An arginine projected from a β-strand of the target, an integron gene cassette protein from Lysobacter, at a site that also took in a helix bearing an isoleucine and two methionines. A 112-residue nanobody was varied against this site. All complexes were modeled, and every binding outcome is a prediction drawn from those models rather than a measurement.

Target sequence: MNLRTAALTLLFVTGAAGAEAPAKVAADSYGLSKEQAVEVCKPRGEHEYLARLVCPDSEHATFERSGNFGERTPLPDDLSDDATNRLIEDMMGYKALQPGEADYHIVDGYEVACGETKIRVYLDMYHCDAPRPTRAPAGFSIIN

Starting nanobody: EVQLVESGGGLVQAGGSLRLSCVASGIDIGIYAMAWYRQPPGNERDWVATILISGIRYADSVKGRFTVSRDNAKNTLYLQMNSLEPEDTATYYCWDFYHQIWGQGTLVTVSS

Predicted starting complex, target first:
């Protein structure tokens, strides 16, 4: 989320009832929604990121894979079988996205626990051309 | 440690039905993306279907005839094949995207 998006949130909180509210700035759900999945490289990158998360009580977070949550971006209805098969083969081989490539890849979910509290963290493991992420989802801190 | 074992293949007449099973061990099949592929004799492996938590996608050649399902209590993925055609003759494999493993395959032969 860029700084301009964060700055606009405060201006719209007091909109009048009964009128259409001003367009709301998207809530910051980094790592807590499929659309804002944490971008990492391969399964090792998922585990490396999750292992750096720290609970509010300064305890280590624990984590367990909870599943796949579908495509990052909806697959076009008119995608050919050949194009679909190439996408699947790319995912099977952990082939990372190239810059500018549309992200139709599977998003993984992990249940991340702080004691009895569990939060699902979403990860997209097909991003290998950027530095490892240093930002934690809300509710956690992170060791960098 | 992760293993996938396909079964349920055999000889069936065109127009018939068959249900394949993929039994998993070492993983909870309900939380991983899985796929069915098939390899016709002498040909490349073709995608058949993919199952995600969010839904299932089918290759055009099998839409309306094949159905993927799973039984999490039995840790088993199914492929129900109806209205079989000779072109469906192949060894069928299940695949686990995360661990990158195949099963050993089960042969389906559809006679005319």
């Amino acid at each position: 989320m860029n700084l301009r998006t964060a700055a606009l949130t405060l201006l719209f909180v007091t909109g009048a009832a009964g009128a259409e509210a001003p367009a709301k700035v998207a809530a910051d759900s980094y790592g807590l929604s499929k659309e804002q999945a944490v971008e990492v490289c391969k399964p090792r990158g998922e585990h490396e990121y999750l292992a750096r998360l720290v609970c509010p009580d300064s305890e280590h977070a624990t984590f367990e894979r909870s599943g796949n949550f579908g495509e990052r971006t909806p697959l076009p209805d008119d995608l050919s079988d050949d194009a679909t098969n190439r996408l699947i083969e790319d995912m099977m081989g952990y082939k990372a996205l190239q810059p500018g490539e549309a992200d139709y890849h599977i998003v993984d979910g992990y249940e991340v626990a702080c004691g009895e509290t569990k939060i699902r963290v979403y990860l997209d493991m097909y991003h290998c051309d950027a530095p490892r992420p240093t930002r934690a989802p809300a509710g956690f801190s992170i060791i960098n | 440690e992760v293993q996938l074992v396909e079964s349920g293949g055999g000889l069936v007449q065109a127009g018939g039905s068959l249900r394949l099973s993929c039994v998993a061990s070492g993983i909870d099949i309900g939380i991983y993306a899985m796929a069915w592929y098939r390899q016709p004799p002498g040909n490349e492996r073709d995608w058949v279907a993919t199952i995600l938590i969010s839904g299932i996608r089918y290759a055009d050649s099998v839409k309306g005839r094949f159905t993927v399902s799973r039984d999490n209590a039995k840790n088993t993925l199914y492929l129900q094949m109806n209205s079989l055609e000779p072109e469906d003759t192949a060894t069928y494999y299940c695949w686990d995207f995360y661990h990158q493993i195949w099963g050993q395959g089960t042969l389906v032969t559809v006679s005319s």

Residues were numbered sequentially along each chain, not by an antibody scheme. Initially, the arginine, target R65, was met by binder Y32 in CDR1 and Y98 in CDR3. CDR2 lay along target residues 67–71, while CDR3 and framework aromatics covered target I88, M91 and M92. Each step was made on the running best, at first the starting nanobody, and compared with it.

In step 1, binder substitutions Y32L and S54A gave a far poorer predicted binder. Y32 had rested against target R65, whereas S54 in CDR2 only grazed target G70 and E71. Leucine may have suited the arginine less well than an aromatic ring, but the variant could not be placed reliably and neither substitution was tested alone.

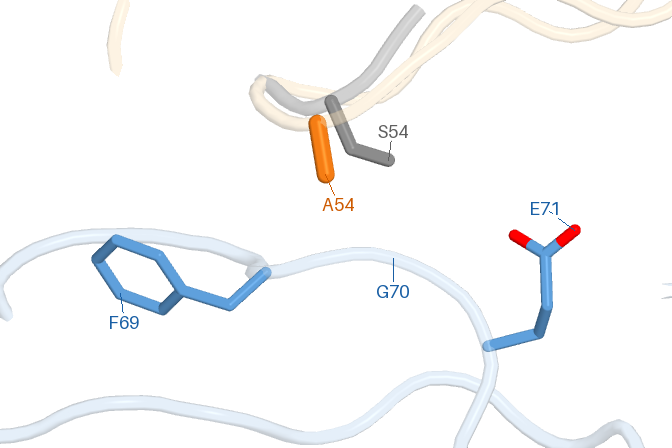
Binder S54A near target F69, G70 and E71, with the old side chain in gray, the new one in orange and target residues in blue. Dashes in these pictures mark polar contacts in a single prediction; some don't hold up in repeat predictions, and the text doesn't count them.

Step 2 paired L52S with S54T in CDR2 and was predicted to bind much worse. Binder L52 had made a hydrophobic contact with target I106. Serine shortened that side chain and threonine added a branch at the interface edge, but the modeled complex was too uncertain to show which mattered.

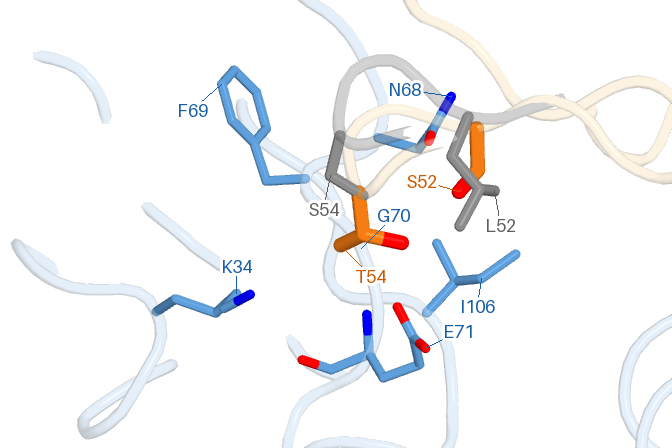
Binder L52S and S54T, overlaid on the earlier pose, near target N68, G70, E71 and I106.

I53Y alone, in step 3, was predicted to diminish binding. Binder I53 had lain against target G67 and N68, with its backbone hydrogen-bonded to N68. The larger ring may have been hard to accommodate in this version of CDR2, although no dependable pose supported that reading.

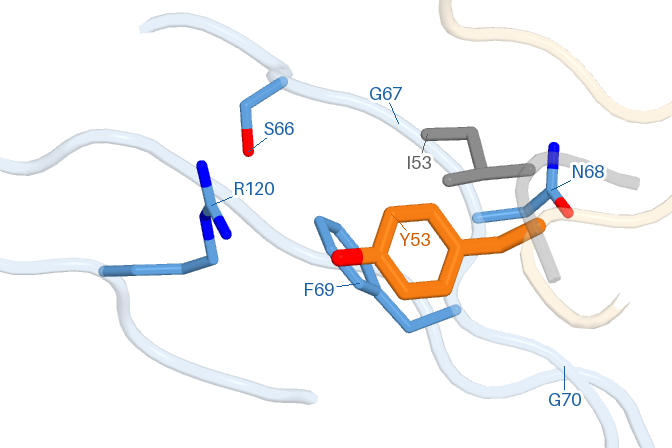
Binder I53Y, overlaid on the earlier pose, beside target G67, N68 and F69.

Step 4, L52Y with Y98W, produced a much poorer predicted binder. Binder Y98 had contacted target P43, R65 and M125 and formed hydrogen bonds to H47 and Y110. Tryptophan is bulkier and lacks the phenolic hydroxyl, a plausible cost, but position 52 also grew and the new contacts were unresolved.

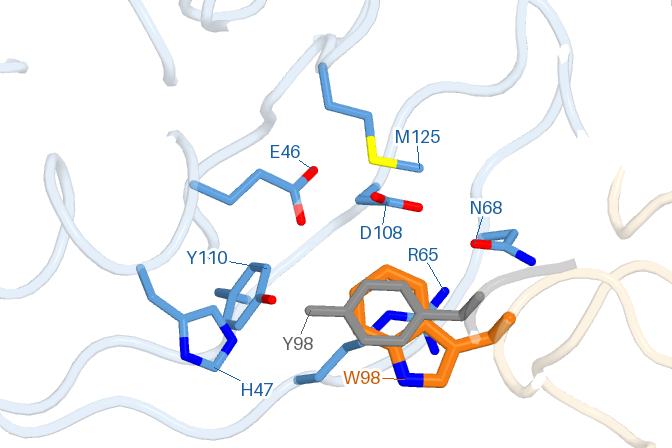
Binder Y98W among target H47, R65, Y110 and M125.

The substitutions of step 5, I53K and F97M, were predicted to diminish binding sharply. One put a flexible cation where isoleucine had met the target strand. The other removed a CDR3 ring seated on target I88, M91 and M92. Without a credible pose, the loss could not be apportioned.

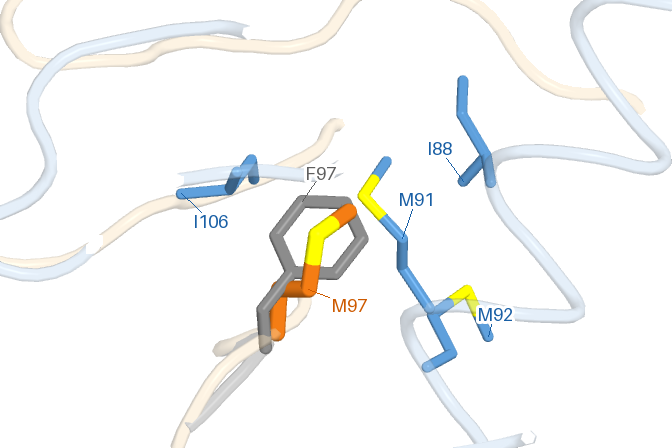
Binder F97M, overlaid on the earlier pose, with target I88, M91, M92 and I106.

In step 6, L52R by itself was predicted to bind far worse. A long, positive side chain was apparently a poor replacement for the leucine beside target I106, even with target E71 nearby. Where the arginine would sit remained uncertain.

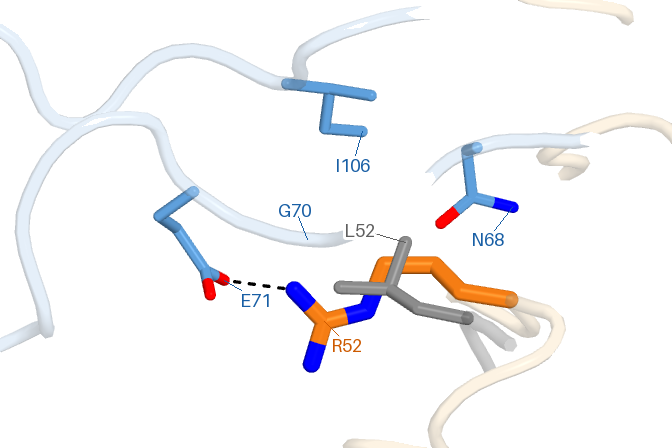
Binder L52R near target N68, G70, E71 and I106.

Step 7 introduced Y32P and Q100D, yielding a far poorer predicted binder. Binder Q100 in CDR3 had touched target M92 and Y94 and hydrogen-bonded to the M92 backbone. Aspartate cannot donate such a bond, while proline removed the ring beside target R65 and may have distorted CDR1. No reliable complex emerged to test either idea.

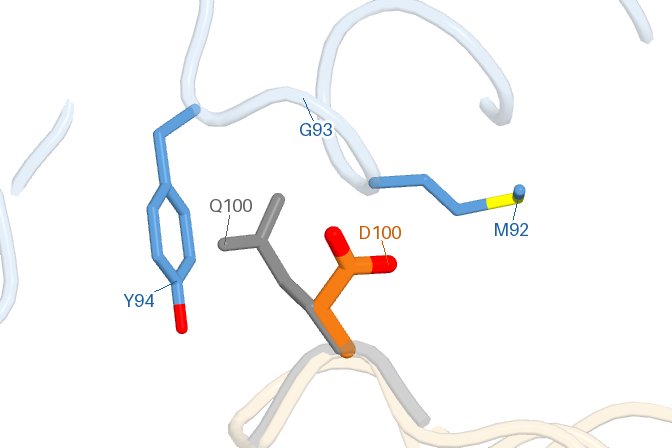
Binder Q100D, overlaid on the earlier pose, beside target M92, G93 and Y94.

With F97M and Q100N, the step 8 variant was predicted to bind much worse. Both original side chains had contacted target M92. Losing the flat ring and shortening the amide may have loosened the hold of CDR3 on the helix, though the variant's position was ill defined.

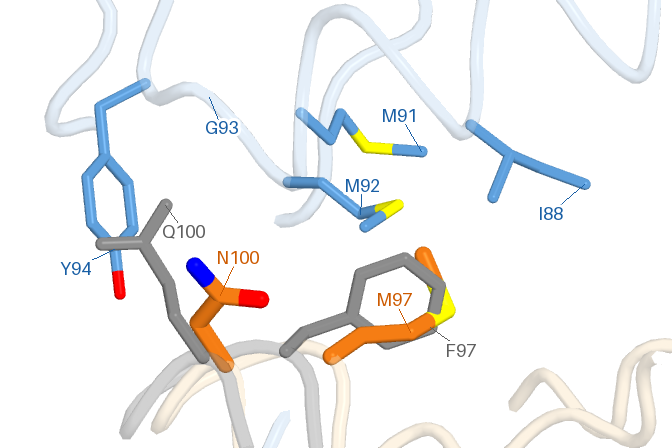
Binder F97M and Q100N with target I88, M91, M92 and Y94.

Step 9 combined L52Q and Y98V, which were predicted to diminish binding greatly. Valine has neither the reach nor the hydroxyl with which binder Y98 had engaged target H47 and Y110. That explanation was tentative, since the pose was unreliable and glutamine had also replaced the leucine next to target I106.

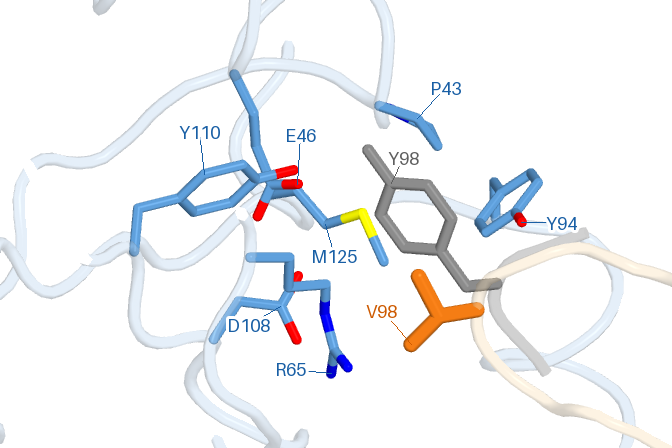
Binder Y98V among target P43, R65, Y110 and M125.

In step 10, Y32F and L52D gave a better predicted binder, and both were carried forward. Binder F32 still lay against target R65, so that contact did not need a hydroxyl. D52 gave up the contact with target I106, which binder A33 picked up, and sat close to the like-charged target E71. Framework W47 gained packing and a backbone hydrogen bond with target N85, while binder I31, F97 and Y98 lost contacts with target S66, M92 and Y94, respectively. The local chemistry did not explain the gain, but leucine at 52 was evidently dispensable.

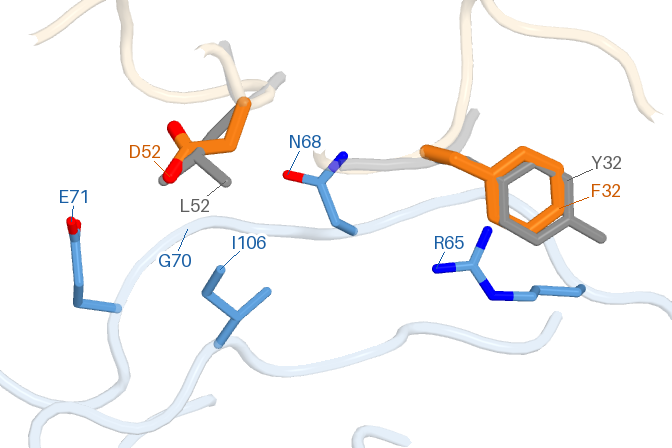
Binder Y32F and L52D with target R65, N68, E71 and I106.

Step 11, A33S with A59R, was predicted to bind far worse than the new running best. Binder A33 in CDR1 had nestled against target N68 and I106, and A59 in CDR2 had scarcely reached target D81. A hydroxyl may have been unwelcome beside I106, or the arginine too bulky; the uncertain model did not distinguish these.

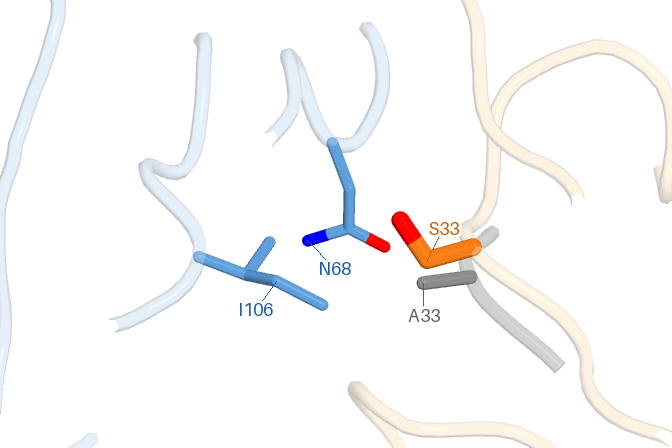
Binder A33S beside target N68 and I106.

A33S and I53Y together made a much poorer predicted binder in step 12. Both original residues had contacted target N68, with I53 also touching F69, and the variant had no trustworthy pose. The recurrence of A33S in a large loss cast suspicion on serine without isolating its effect.

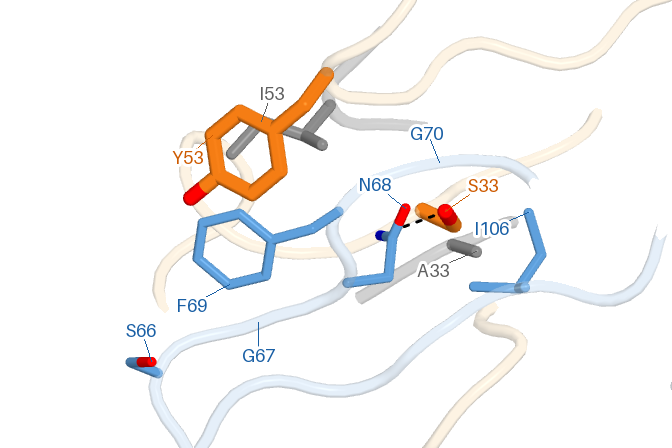
Binder A33S and I53Y near target G67, N68, F69 and I106.

In step 13, D52N and I53Y were predicted to boost binding, and the pair entered the running best. Neutral binder N52 hydrogen-bonded to target E71 and lay against G70, replacing a close approach of two negative charges. Y53 kept the isoleucine's contacts with target N68 and F69, and binder Q100 gained a hydrogen bond to the target M91 backbone. Relief of repulsion was a reasonable inference, particularly as I53Y had been unfavorable in step 3, but the backgrounds differed and D52N was not tested alone.

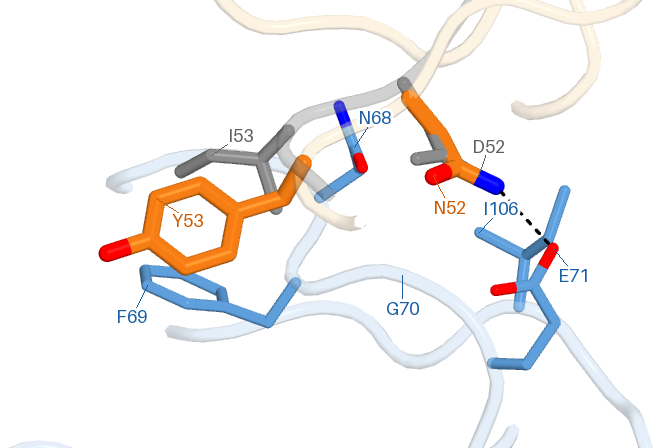
Binder D52N and I53Y along target N68, F69, G70 and E71.

Step 14 made the single substitution F32D, which was predicted to bind better and was retained. Packing of the binder's ring on target R65 gave way to a salt bridge, suggesting that a complementary charge served the arginine better. Binder I31 gained contacts with target S66 and G67, and binder Y98 recovered its hydrogen bond to target H47. The gain came despite lost backbone hydrogen bonds from binder I31, W47 and F97 to target R65, N85 and Y126, respectively.

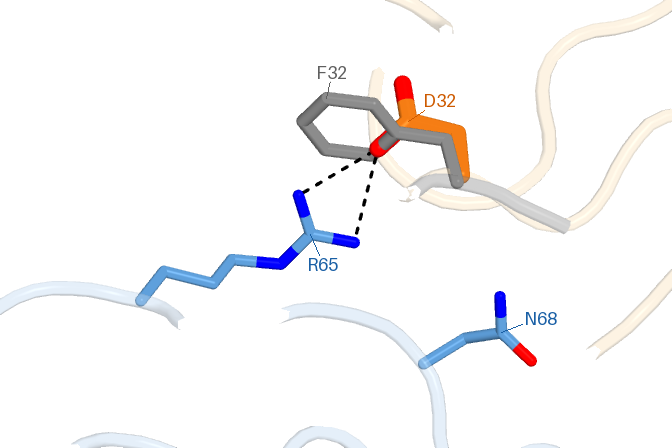
Binder F32D with target R65 and N68.

N52T and Y98D, in step 15, gave a far poorer predicted binder. Binder D98 formed its own salt bridge with target R65 but lost the tyrosine's hydrogen bonds to H47 and Y110 and its packing on P43, D108 and M125. T52 no longer hydrogen-bonded to target E71, and binder I31 lost its main-chain pairing with target N68. The added salt bridge and a few new hydrogen bonds elsewhere apparently could not offset these losses.

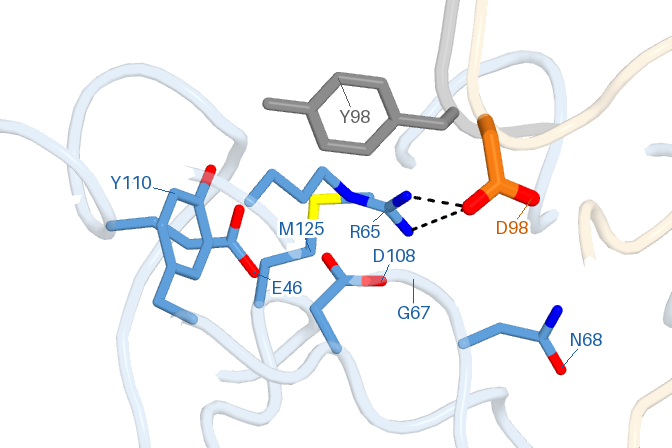
Binder Y98D among target R65, D108, Y110 and M125.

In step 16, I31V left predicted binding essentially unchanged and was not adopted. The shorter CDR1 side chain lost contact with target R65 but still met S66 and G67 and kept its backbone hydrogen bonds to N68. The extra carbon of isoleucine thus seemed to contribute little.

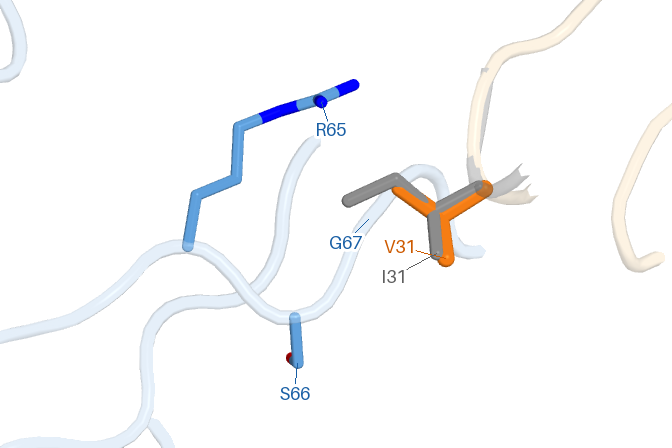
Binder I31V beside target R65, S66 and G67.

The best design overall came from step 14 and differed from the start by Y32D, L52N and I53Y. It was a far better predicted binder than the starting nanobody, and its interface was modeled with confidence.

Final nanobody: EVQLVESGGGLVQAGGSLRLSCVASGIDIGIDAMAWYRQPPGNERDWVATINYSGIRYADSVKGRFTVSRDNAKNTLYLQMNSLEPEDTATYYCWDFYHQIWGQGTLVTVSS

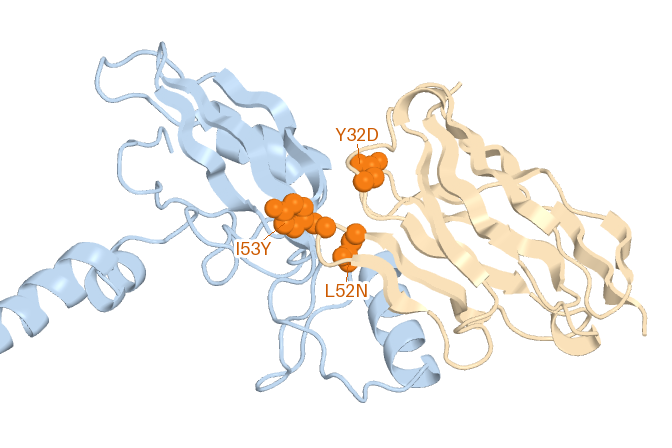
The whole final complex, with the target in pale blue, the binder in pale orange and the side chains of Y32D, L52N and I53Y as orange spheres.

Taken together, the predictions favored polar partners along the target strand and aromatic cover over the helix. Target R65 was best served by aspartate at binder position 32 and tyrosine at 98, the latter also reaching target H47, Y110 and M125. At binder position 52 they favored asparagine, a neutral hydrogen-bond donor to target E71, and tyrosine at 53 was part of an improvement only alongside it. Isoleucine or valine at 31 preserved the backbone pairing with target N68, and a small alanine at 33 fitted against target I106. Binder Y37, W47, W95, F97 and W102 covered target I88, M91 and M92, with Q100 at the edge, although of these aromatics only F97 was varied.

The predictions argued most directly against arginine at binder position 52. Every variant that replaced A33, S54, F97, Y98 or Q100, or put leucine or proline at 32, was also predicted to bind far worse, but each carried a second substitution, so those cautions are less certain.